Changing a minibinder against a Methanobacteriales ferredoxin

The target is a 4Fe-4S ferredoxin from Methanobacteriales, or possibly one domain of it: MEFENLARKTIETECEDYYFGIADLSNVEKSETQKYGSLLDAYPNAISIGLTIFPRISHVSHQSEYEKIYNDTKNVADGKIDIITARLSEMLQKNGYAAFSVPKIETNEKLFLYLHKLAARMAGLGRIEKNCTVKTLDGGRYVNWGTVLTNAPL

The starting design is a minibinder of 91 residues: EDEEEEEEEELEEEFLEEEEEEEDDEEDDEDVLFKKKLLKYMLRYLLKWKKILRYLEQDPDPGDGDDKKEKKKVAKIMMRNMLKFMKLMRQ

Structure prediction before any mutation:
């Protein structure tokens, strides 16, 4: 796919080790779709990306230093997600499609947190765990998930 | 591009006026309440992004001129996407 190749190149500018998938959100169970309102009607497809950016905490001796490293790492990952999804959404929009780069950095809205997890699951990249995190299917890893909603036929 | 920024400013002002004019309604259905809550959150999040942009414009990183320019561009795209999303959900 021409778009998929461009999307992968876009992701590779920010992260070498990543996950990429396409989700058909029209397949979401009806009992689950009601919490998203009319959103899934406007955006029936999604691009899901997963970045493997993790805190390096193996030699941390202080709680305050641990929290700083964890927060800095999360901010880097969230920032890269916002860069990637913004670029992907612009590419889709230039081709005449609706697209929404779901916000990541400092997001506390449950809808958006749920959308990232939904897209990753529906794209076949991972499964939702009991603690509401998503592990990848190929290795059971926790990654930083990002989402672009779109009406483009993917 | 200056025209898109003007439209975005007009849309933002429109949503701020809607929030100020918010009235006590009778109990609405679930979809109306969902949209009202989401639009209020998106407006707050949009204003947060404006603060991020102002902070980035004041960042004195002398070696990061291209990175700062890219971050500013991405932030503008994100804000535009948020406003388009809010317009769609308002319908």
């Amino acid at each position: 796919m021409e778009f998929e190749n461009l999307a992968r190149k876009t992701i590779e500018t920010e992260c070498e080790d990543y996950y990429f998938g396409i989700a058909d959100l029209s397949n979401v169970e009806k009992s689950e779709t009601q919490k998203y309102g009319s959103l899934l009607d406007a955006y029936p497809n999604a691009i899901s990306i997963g970045l493997t950016i993790f805190p390096r905490i193996s030699h941390v001796s202080h709680q305050s230093e641990y929290e700083k490293i964890y927060n800095d790492t999360k901010n880097v990952a969230d920032g890269k997600i916002d860069i990637i999804t913004a670029r992907l959404s612009e590419m889709l929009q230039k081709n005449g499609y609706a697209a929404f780069s779901v916000p990541k950095i400092e997001t506390n809205e449950k809808l958006f947190l749920y959308l990232h997890k939904l897209a990753a699951r529906m794209a076949g990249l991972g499964r939702i765990e009991k603690n509401c995190t998503v592990k990848t299917l190929d290795g059971g890893r926790y990654v930083n998930w990002g989402t672009v909603l779109t009406n483009a036929p993917l | 591009e200056d025209e898109e920024e003007e439209e975005e400013e007009e849309l933002e002002e429109e949503f701020l006026e809607e929030e100020e004019e918010e009235e006590d309604d009778e109990e609405d259905d679930e979809d109306v309440l969902f949209k009202k809550k989401l639009l209020k959150y998106m407006l707050r999040y949009l204003l947060k992004w404006k603060k991020i942009l102002r902070y980035l414009e004041q960042d004195p990183d002398p070696g990061d001129g291209d990175d700062k320019k890219e971050k500013k561009k991405v932030a503008k795209i994100m804000m535009r996407n948020m406003l388009k999303f809010m317009k769609l959900m308002r319908q």

The target site spans a helix carrying Asp82, Ala86 and Glu90, a strand carrying Phe100 and Ser101, the loop that follows it, and a helical stretch around Ser38 and Leu39. However believable they seem, the structures and binding effects described here are computed, and none is measured. Each candidate is made from and compared with the working design, the best one so far.

1. What does W49Y do in the binder's second helix? The candidate ranks higher than the start and becomes the working design. With Trp49, the binder cannot be placed reliably on the target, whereas Tyr49 hydrogen bonds to target Asp82 and rests against both Asp82 and Pro103. Tyrosine plausibly suits this spot by offering a hydroxyl to the carboxylate and a ring to the proline, though there are no dependable tryptophan contacts to compare.

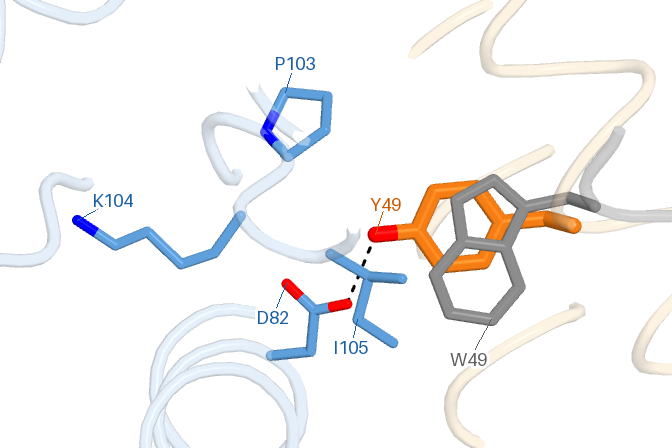
W49Y is shown with the old side chain in gray, the new one in orange, and target Asp82, Pro103, Lys104 and Ile105 in blue. These views use one predicted model apiece and draw its polar contacts as dashes; the text counts only contacts that most of the models share.

2. How does N81T fare in the third helix? It scores far below the working design, so Asn81 stays. The asparagine hydrogen bonds to target Ser89, Gln93 and Ser101 and lies against Phe100, linking a helix and a strand. With threonine, the binder's placement becomes uncertain again. The shorter, branched side chain probably cannot span the partners that the amide reaches.

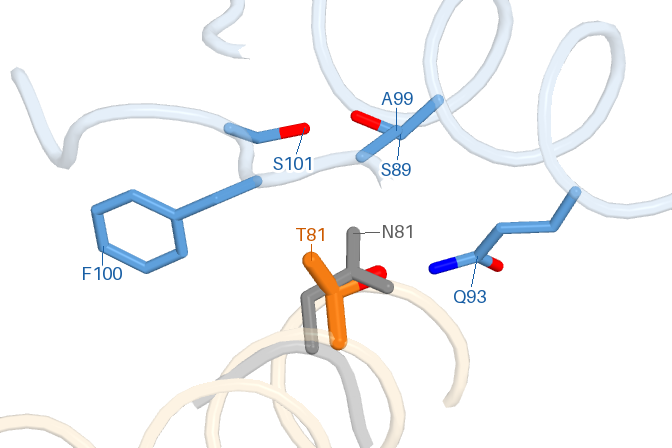
N81T is shown with target Ser89, Gln93, Phe100 and Ser101.

3. What follows from K35D, a charge reversal in the second helix? Computed binding goes up sharply, and the change is kept. Binder Lys35 only grazes target Ser38, while Asp35 hydrogen bonds to both its side chain and its backbone. The binder also shifts, bringing its Phe34, Leu38 and Arg44 against target Gln34, Leu39 and Glu109, respectively. A short hydrogen bond acceptor seems to anchor this end of the interface better than a long, flexible lysine.

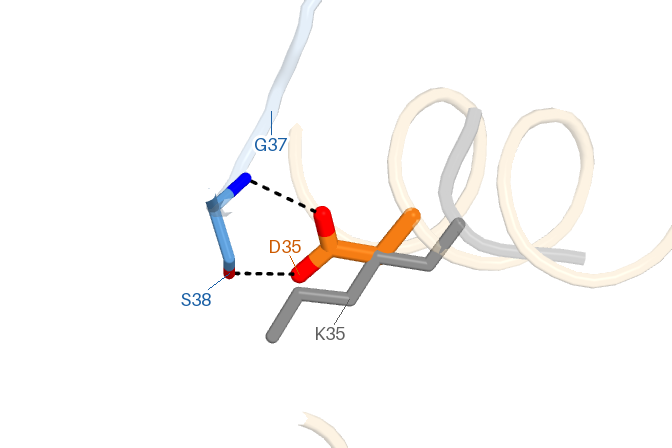
K35D appears beside target Gly37 and Ser38.

4. Where does M78K, in the third helix, leave the design? It ranks far lower, and methionine is retained. Met78 lies against target Ser101 and Pro103. Lys78 gives up the proline contact but forms a salt bridge with target Asp82 and hydrogen bonds to Thr85, Ser101 and the Val102 backbone. Meanwhile the binder moves, and its Tyr45 loses hydrogen bonds to target Asn108 and Glu109. The new polar contacts may not repay the cost of stripping water from a charge and disturbing the neighboring helix.

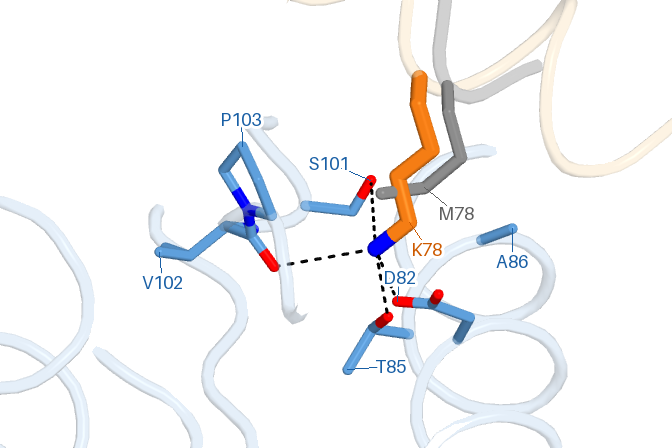
M78K is drawn with target Asp82, Thr85, Ser101, Val102 and Pro103.

5. What is the effect of I77V in the third helix? The candidate scores about level with the working design, which keeps Ile77. Both side chains sit against target Ala86 and Glu90, suggesting that isoleucine's extra carbon adds little. Elsewhere, binder Glu70 gains contact with target Ile83, while binder Phe85 loses contact with target Phe100.

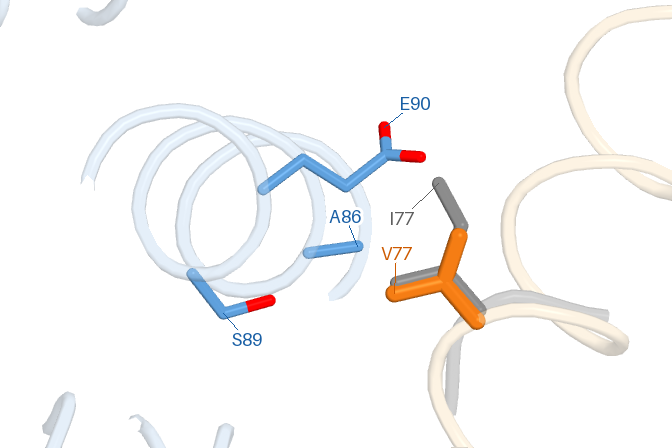
I77V is shown near target Ala86, Ser89 and Glu90.

6. What happens with L88A, near the end of the third helix? Computed binding is essentially unchanged, and the change is not carried forward. Leu88 only brushes target Ala42 and Tyr43, and alanine makes no lasting contact. The leucine appears dispensable, even though the binder shifts and its Tyr45 and Phe85 lose contacts with target Asn108 and Phe100, respectively.

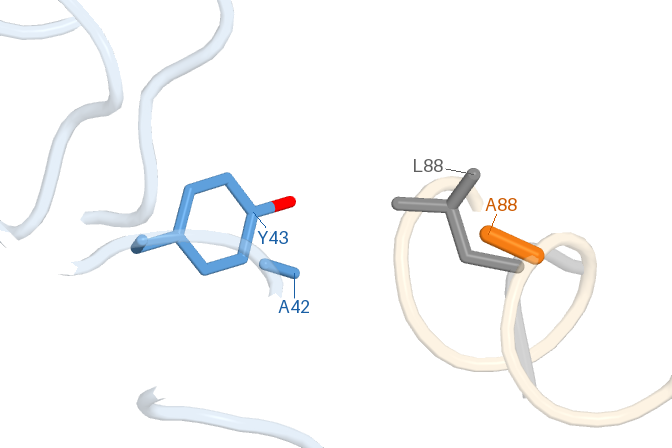
L88A appears with target Ala42 and Tyr43.

7. How do Y41I and Y45N in the second helix fare together with K73R in the third? The calculation favors this candidate, and all three enter the working design. Ile41 keeps the tyrosine's contacts with target Glu109 and Leu111 and adds Phe112, a natural partner for an aliphatic side chain. Asn45 still touches target Pro103 and hydrogen bonds to Glu109, but lets go of Thr107, Asn108 and Phe112. Arg73 forms a salt bridge with target Glu90, as lysine does. The binder also resettles, with its Tyr49 against target Pro103 and its Glu70 against target Ile83. Because the changes arrive together, none can be credited alone.

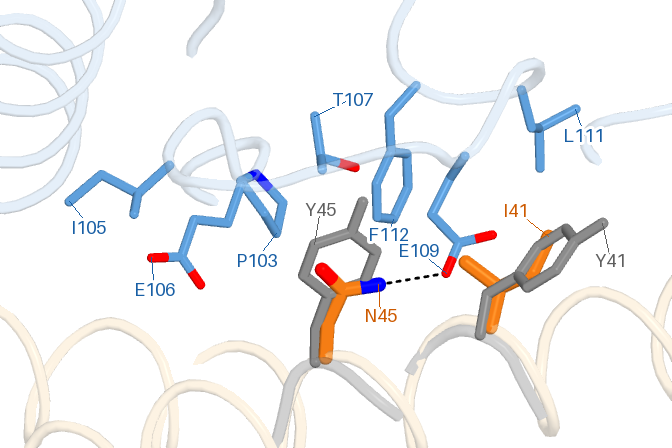
Y45N and Y41I are shown with target Pro103, Thr107, Glu109, Leu111 and Phe112.

8. What comes of F34A, which removes a ring from the second helix? The ranking hardly moves, and Phe34 remains. The ring lies against target Gln34 and Lys35, while alanine reaches only the lysine. A new hydrogen bond from binder Asp31 to target Gln34 may compensate, or the ring may simply contribute little against these polar residues.

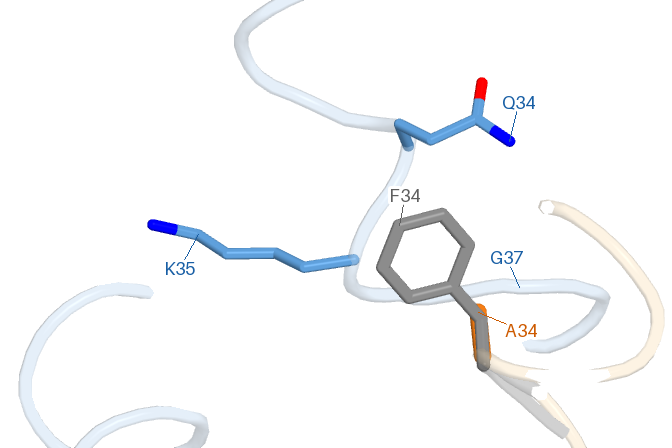
F34A is drawn beside target Gln34, Lys35 and Gly37.

9. What results from combining L38G and N45Q in the second helix with I77L in the third? Computed binding goes down steeply, and all three are dropped. Gly38 loses the leucine's contact with target Leu39. Gln45 stays against target Pro103 but trades the hydrogen bond to Glu109 for bonds to Thr107 and the Ile105 backbone. Leu77 has the same partners as isoleucine. The binder shifts, and its Ile41 leaves target Leu111. Glycine is a reasonable suspect, since it removes nonpolar surface and tends to destabilize helices, but its effect is not isolated.

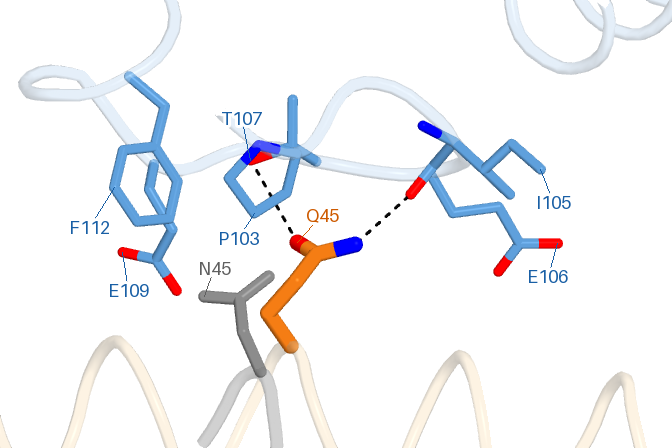
N45Q is shown with target Pro103, Ile105, Thr107 and Glu109.

10. How does M78K behave now that the working design carries Ile41, Asn45 and Arg73? It is disfavored by the calculation and set aside. Lysine again exchanges methionine's contact with target Pro103 for a salt bridge to Asp82 and hydrogen bonds to Thr85, Ser101 and Val102. Nearby, binder Asn81 loses its bond to target Ser89. A setback in both backgrounds suggests that this spot suits a nonpolar side chain despite the polar partners around it.

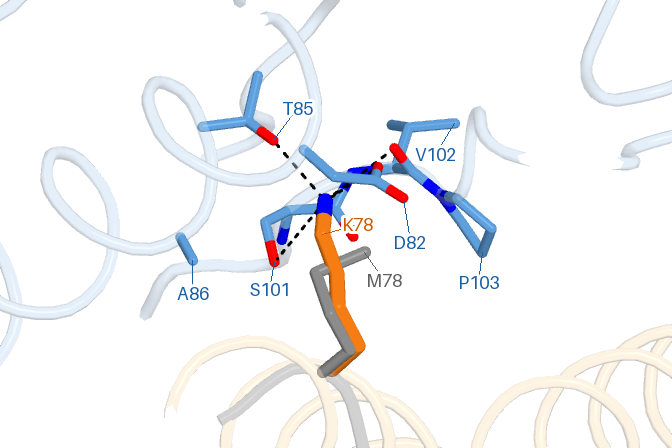
M78K appears among target Asp82, Thr85, Ser101, Val102 and Pro103.

11. What does I52R, an added charge in the second helix, bring? The candidate ranks about the same, so Ile52 is kept. Either side chain only skims target Ile105, which probably leaves the charge facing water. Binder Lys48 moves its hydrogen bond from the backbone of target Ile105 to that of Glu106, and binder Asn45 leaves target Pro103, with no evident net effect.

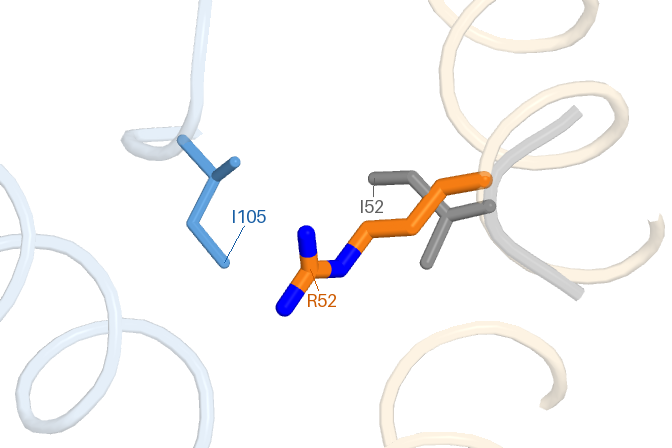
I52R is drawn near target Ile105.

12. How does the third helix take L88F? Computed binding holds roughly steady, and Leu88 stays. Where leucine hardly reaches target Ala42 and Tyr43, phenylalanine settles against Ser38 and Ala42. However, binder Met42 loses contact with target Leu39. The gain and loss may cancel, although the similar result with alanine suggests that position 88 matters little.

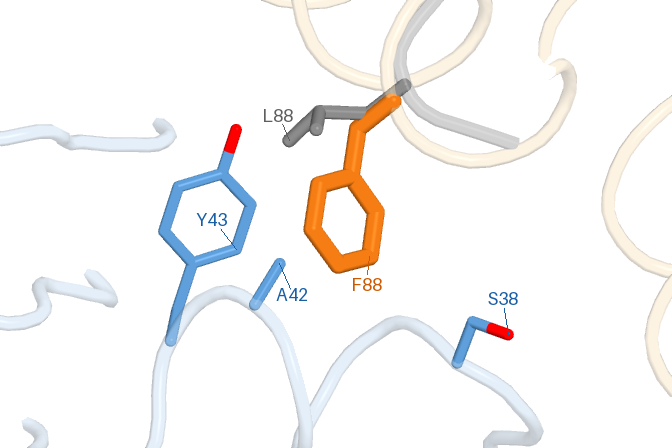
L88F is shown with target Ser38, Ala42 and Tyr43.

13. What about M78Y, which puts a ring in the third helix? It scores below the working design and is not adopted. Tyr78 preserves methionine's contacts with target Ser101 and Pro103, adds contacts with Asp82 and Ala86, and hydrogen bonds to Asp82 and Thr85. Yet binder Tyr49 loses its own bond to target Asp82, and binder Arg73 comes close to the similarly charged target Arg87. The two tyrosines may compete for the aspartate. As with lysine, new polar contacts here seem to come at a cost elsewhere.

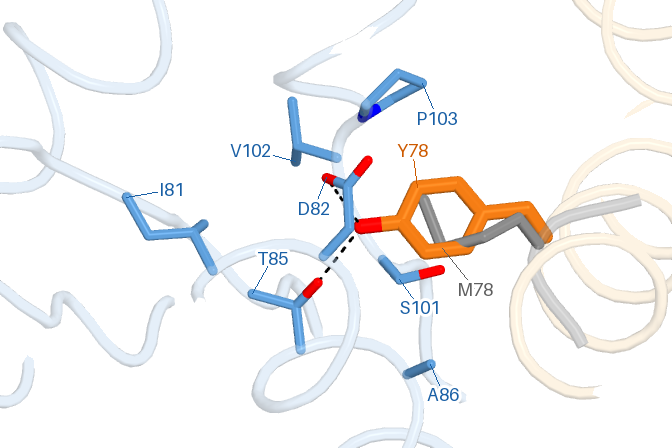
M78Y appears with target Asp82, Thr85, Ala86, Ser101 and Pro103.

14. What does the hydroxyl added by F34Y do in the second helix? The calculation shows no real preference, and Phe34 is retained. Both rings rest on target Gln34 and Lys35, and the hydroxyl makes no hydrogen bond to the target. Together with the alanine result, this points to a tolerant position.

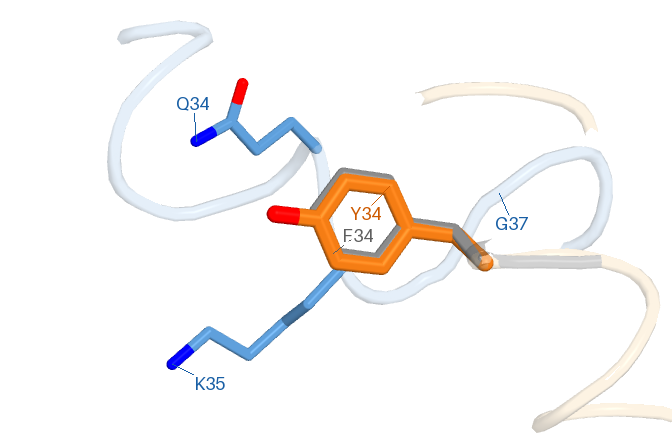
F34Y is drawn with target Gln34, Lys35 and Gly37.

15. How does N81S, in the third helix, compare? It ranks lower, leaving Asn81 in place. Serine still touches target Phe100 and hydrogen bonds to the Ser101 backbone, but asparagine's bonds to Ser89 and Gln93 are gone. Binder Glu70 also parts from target Ile83. As with threonine, a short hydroxyl side chain appears unable to replace the amide's reach and its separate donor and acceptor groups.

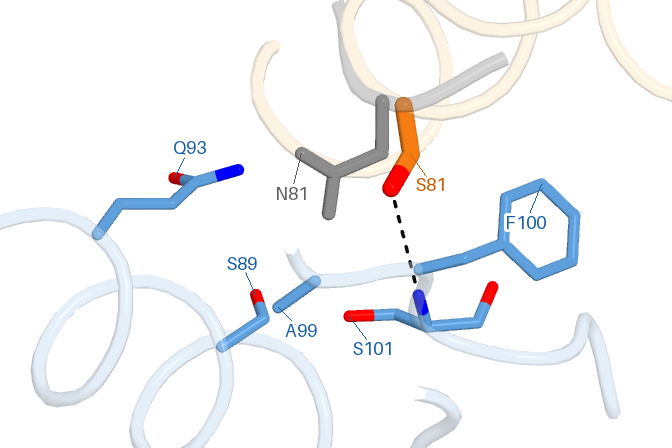
N81S is shown beside target Ser89, Gln93, Phe100 and Ser101.

16. What happens when M42V shortens a side chain in the second helix? The candidate scores about the same, and Met42 stays. Methionine reaches a nonpolar cluster of target Leu39, Phe100 and Phe112, whereas valine only grazes Phe112. Binder Asn45 also loses its hydrogen bond to target Glu109, and binder Phe85 leaves target Ala42. The contacts do not explain why these losses cost so little.

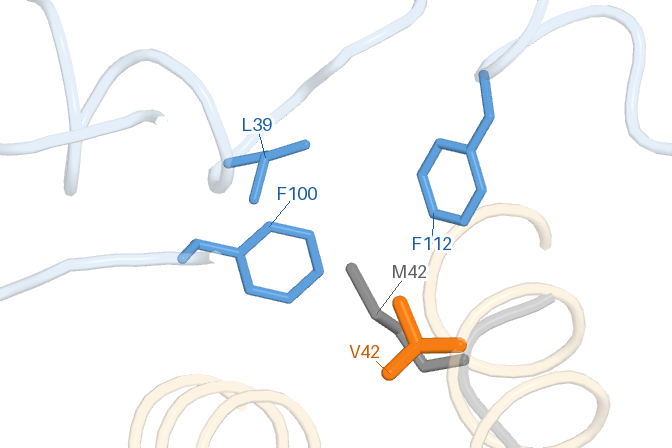
M42V appears with target Leu39, Phe100 and Phe112.

The best design overall carries K35D, Y41I, Y45N, W49Y and K73R. It ranks far higher than the start, and its interface is predicted with confidence.

Its sequence is: EDEEEEEEEELEEEFLEEEEEEEDDEEDDEDVLFDKKLLKIMLRNLLKYKKILRYLEQDPDPGDGDDKKEKKRVAKIMMRNMLKFMKLMRQ

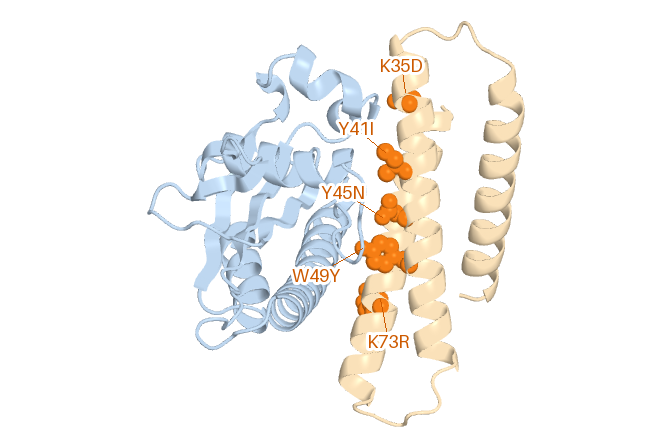
The whole final complex is shown with the target in pale blue, the binder in pale orange, and side chains that differ from the start as orange spheres.

What, then, does this target want from a binder? The predictions favor two helices with well-placed polar anchors: an aspartate at binder position 35 for target Ser38, a tyrosine at 49 for target Asp82 and Pro103, and an asparagine at 81 for target Ser89, Gln93 and Ser101. At 78 they favor flexible, nonpolar methionine against target Ser101 and Pro103. Binder Ile41, Asn45 and Arg73 are favored as a set. The modelled interface also has binder Leu38, Val74, Met82 and Phe85 supplying nonpolar contact, and binder Arg44 and Arg80 pairing with target Glu109 and Glu90, though none of these is tested alone.

Binder positions 34, 42, 52, 77 and 88 tolerate the single changes tried, without a computed gain. The predictions argue against serine or threonine at 81, against L38G, N45Q and I77L in combination, and against lysine or tyrosine at 78, where extra hydrogen bonds come with weaker predicted binding.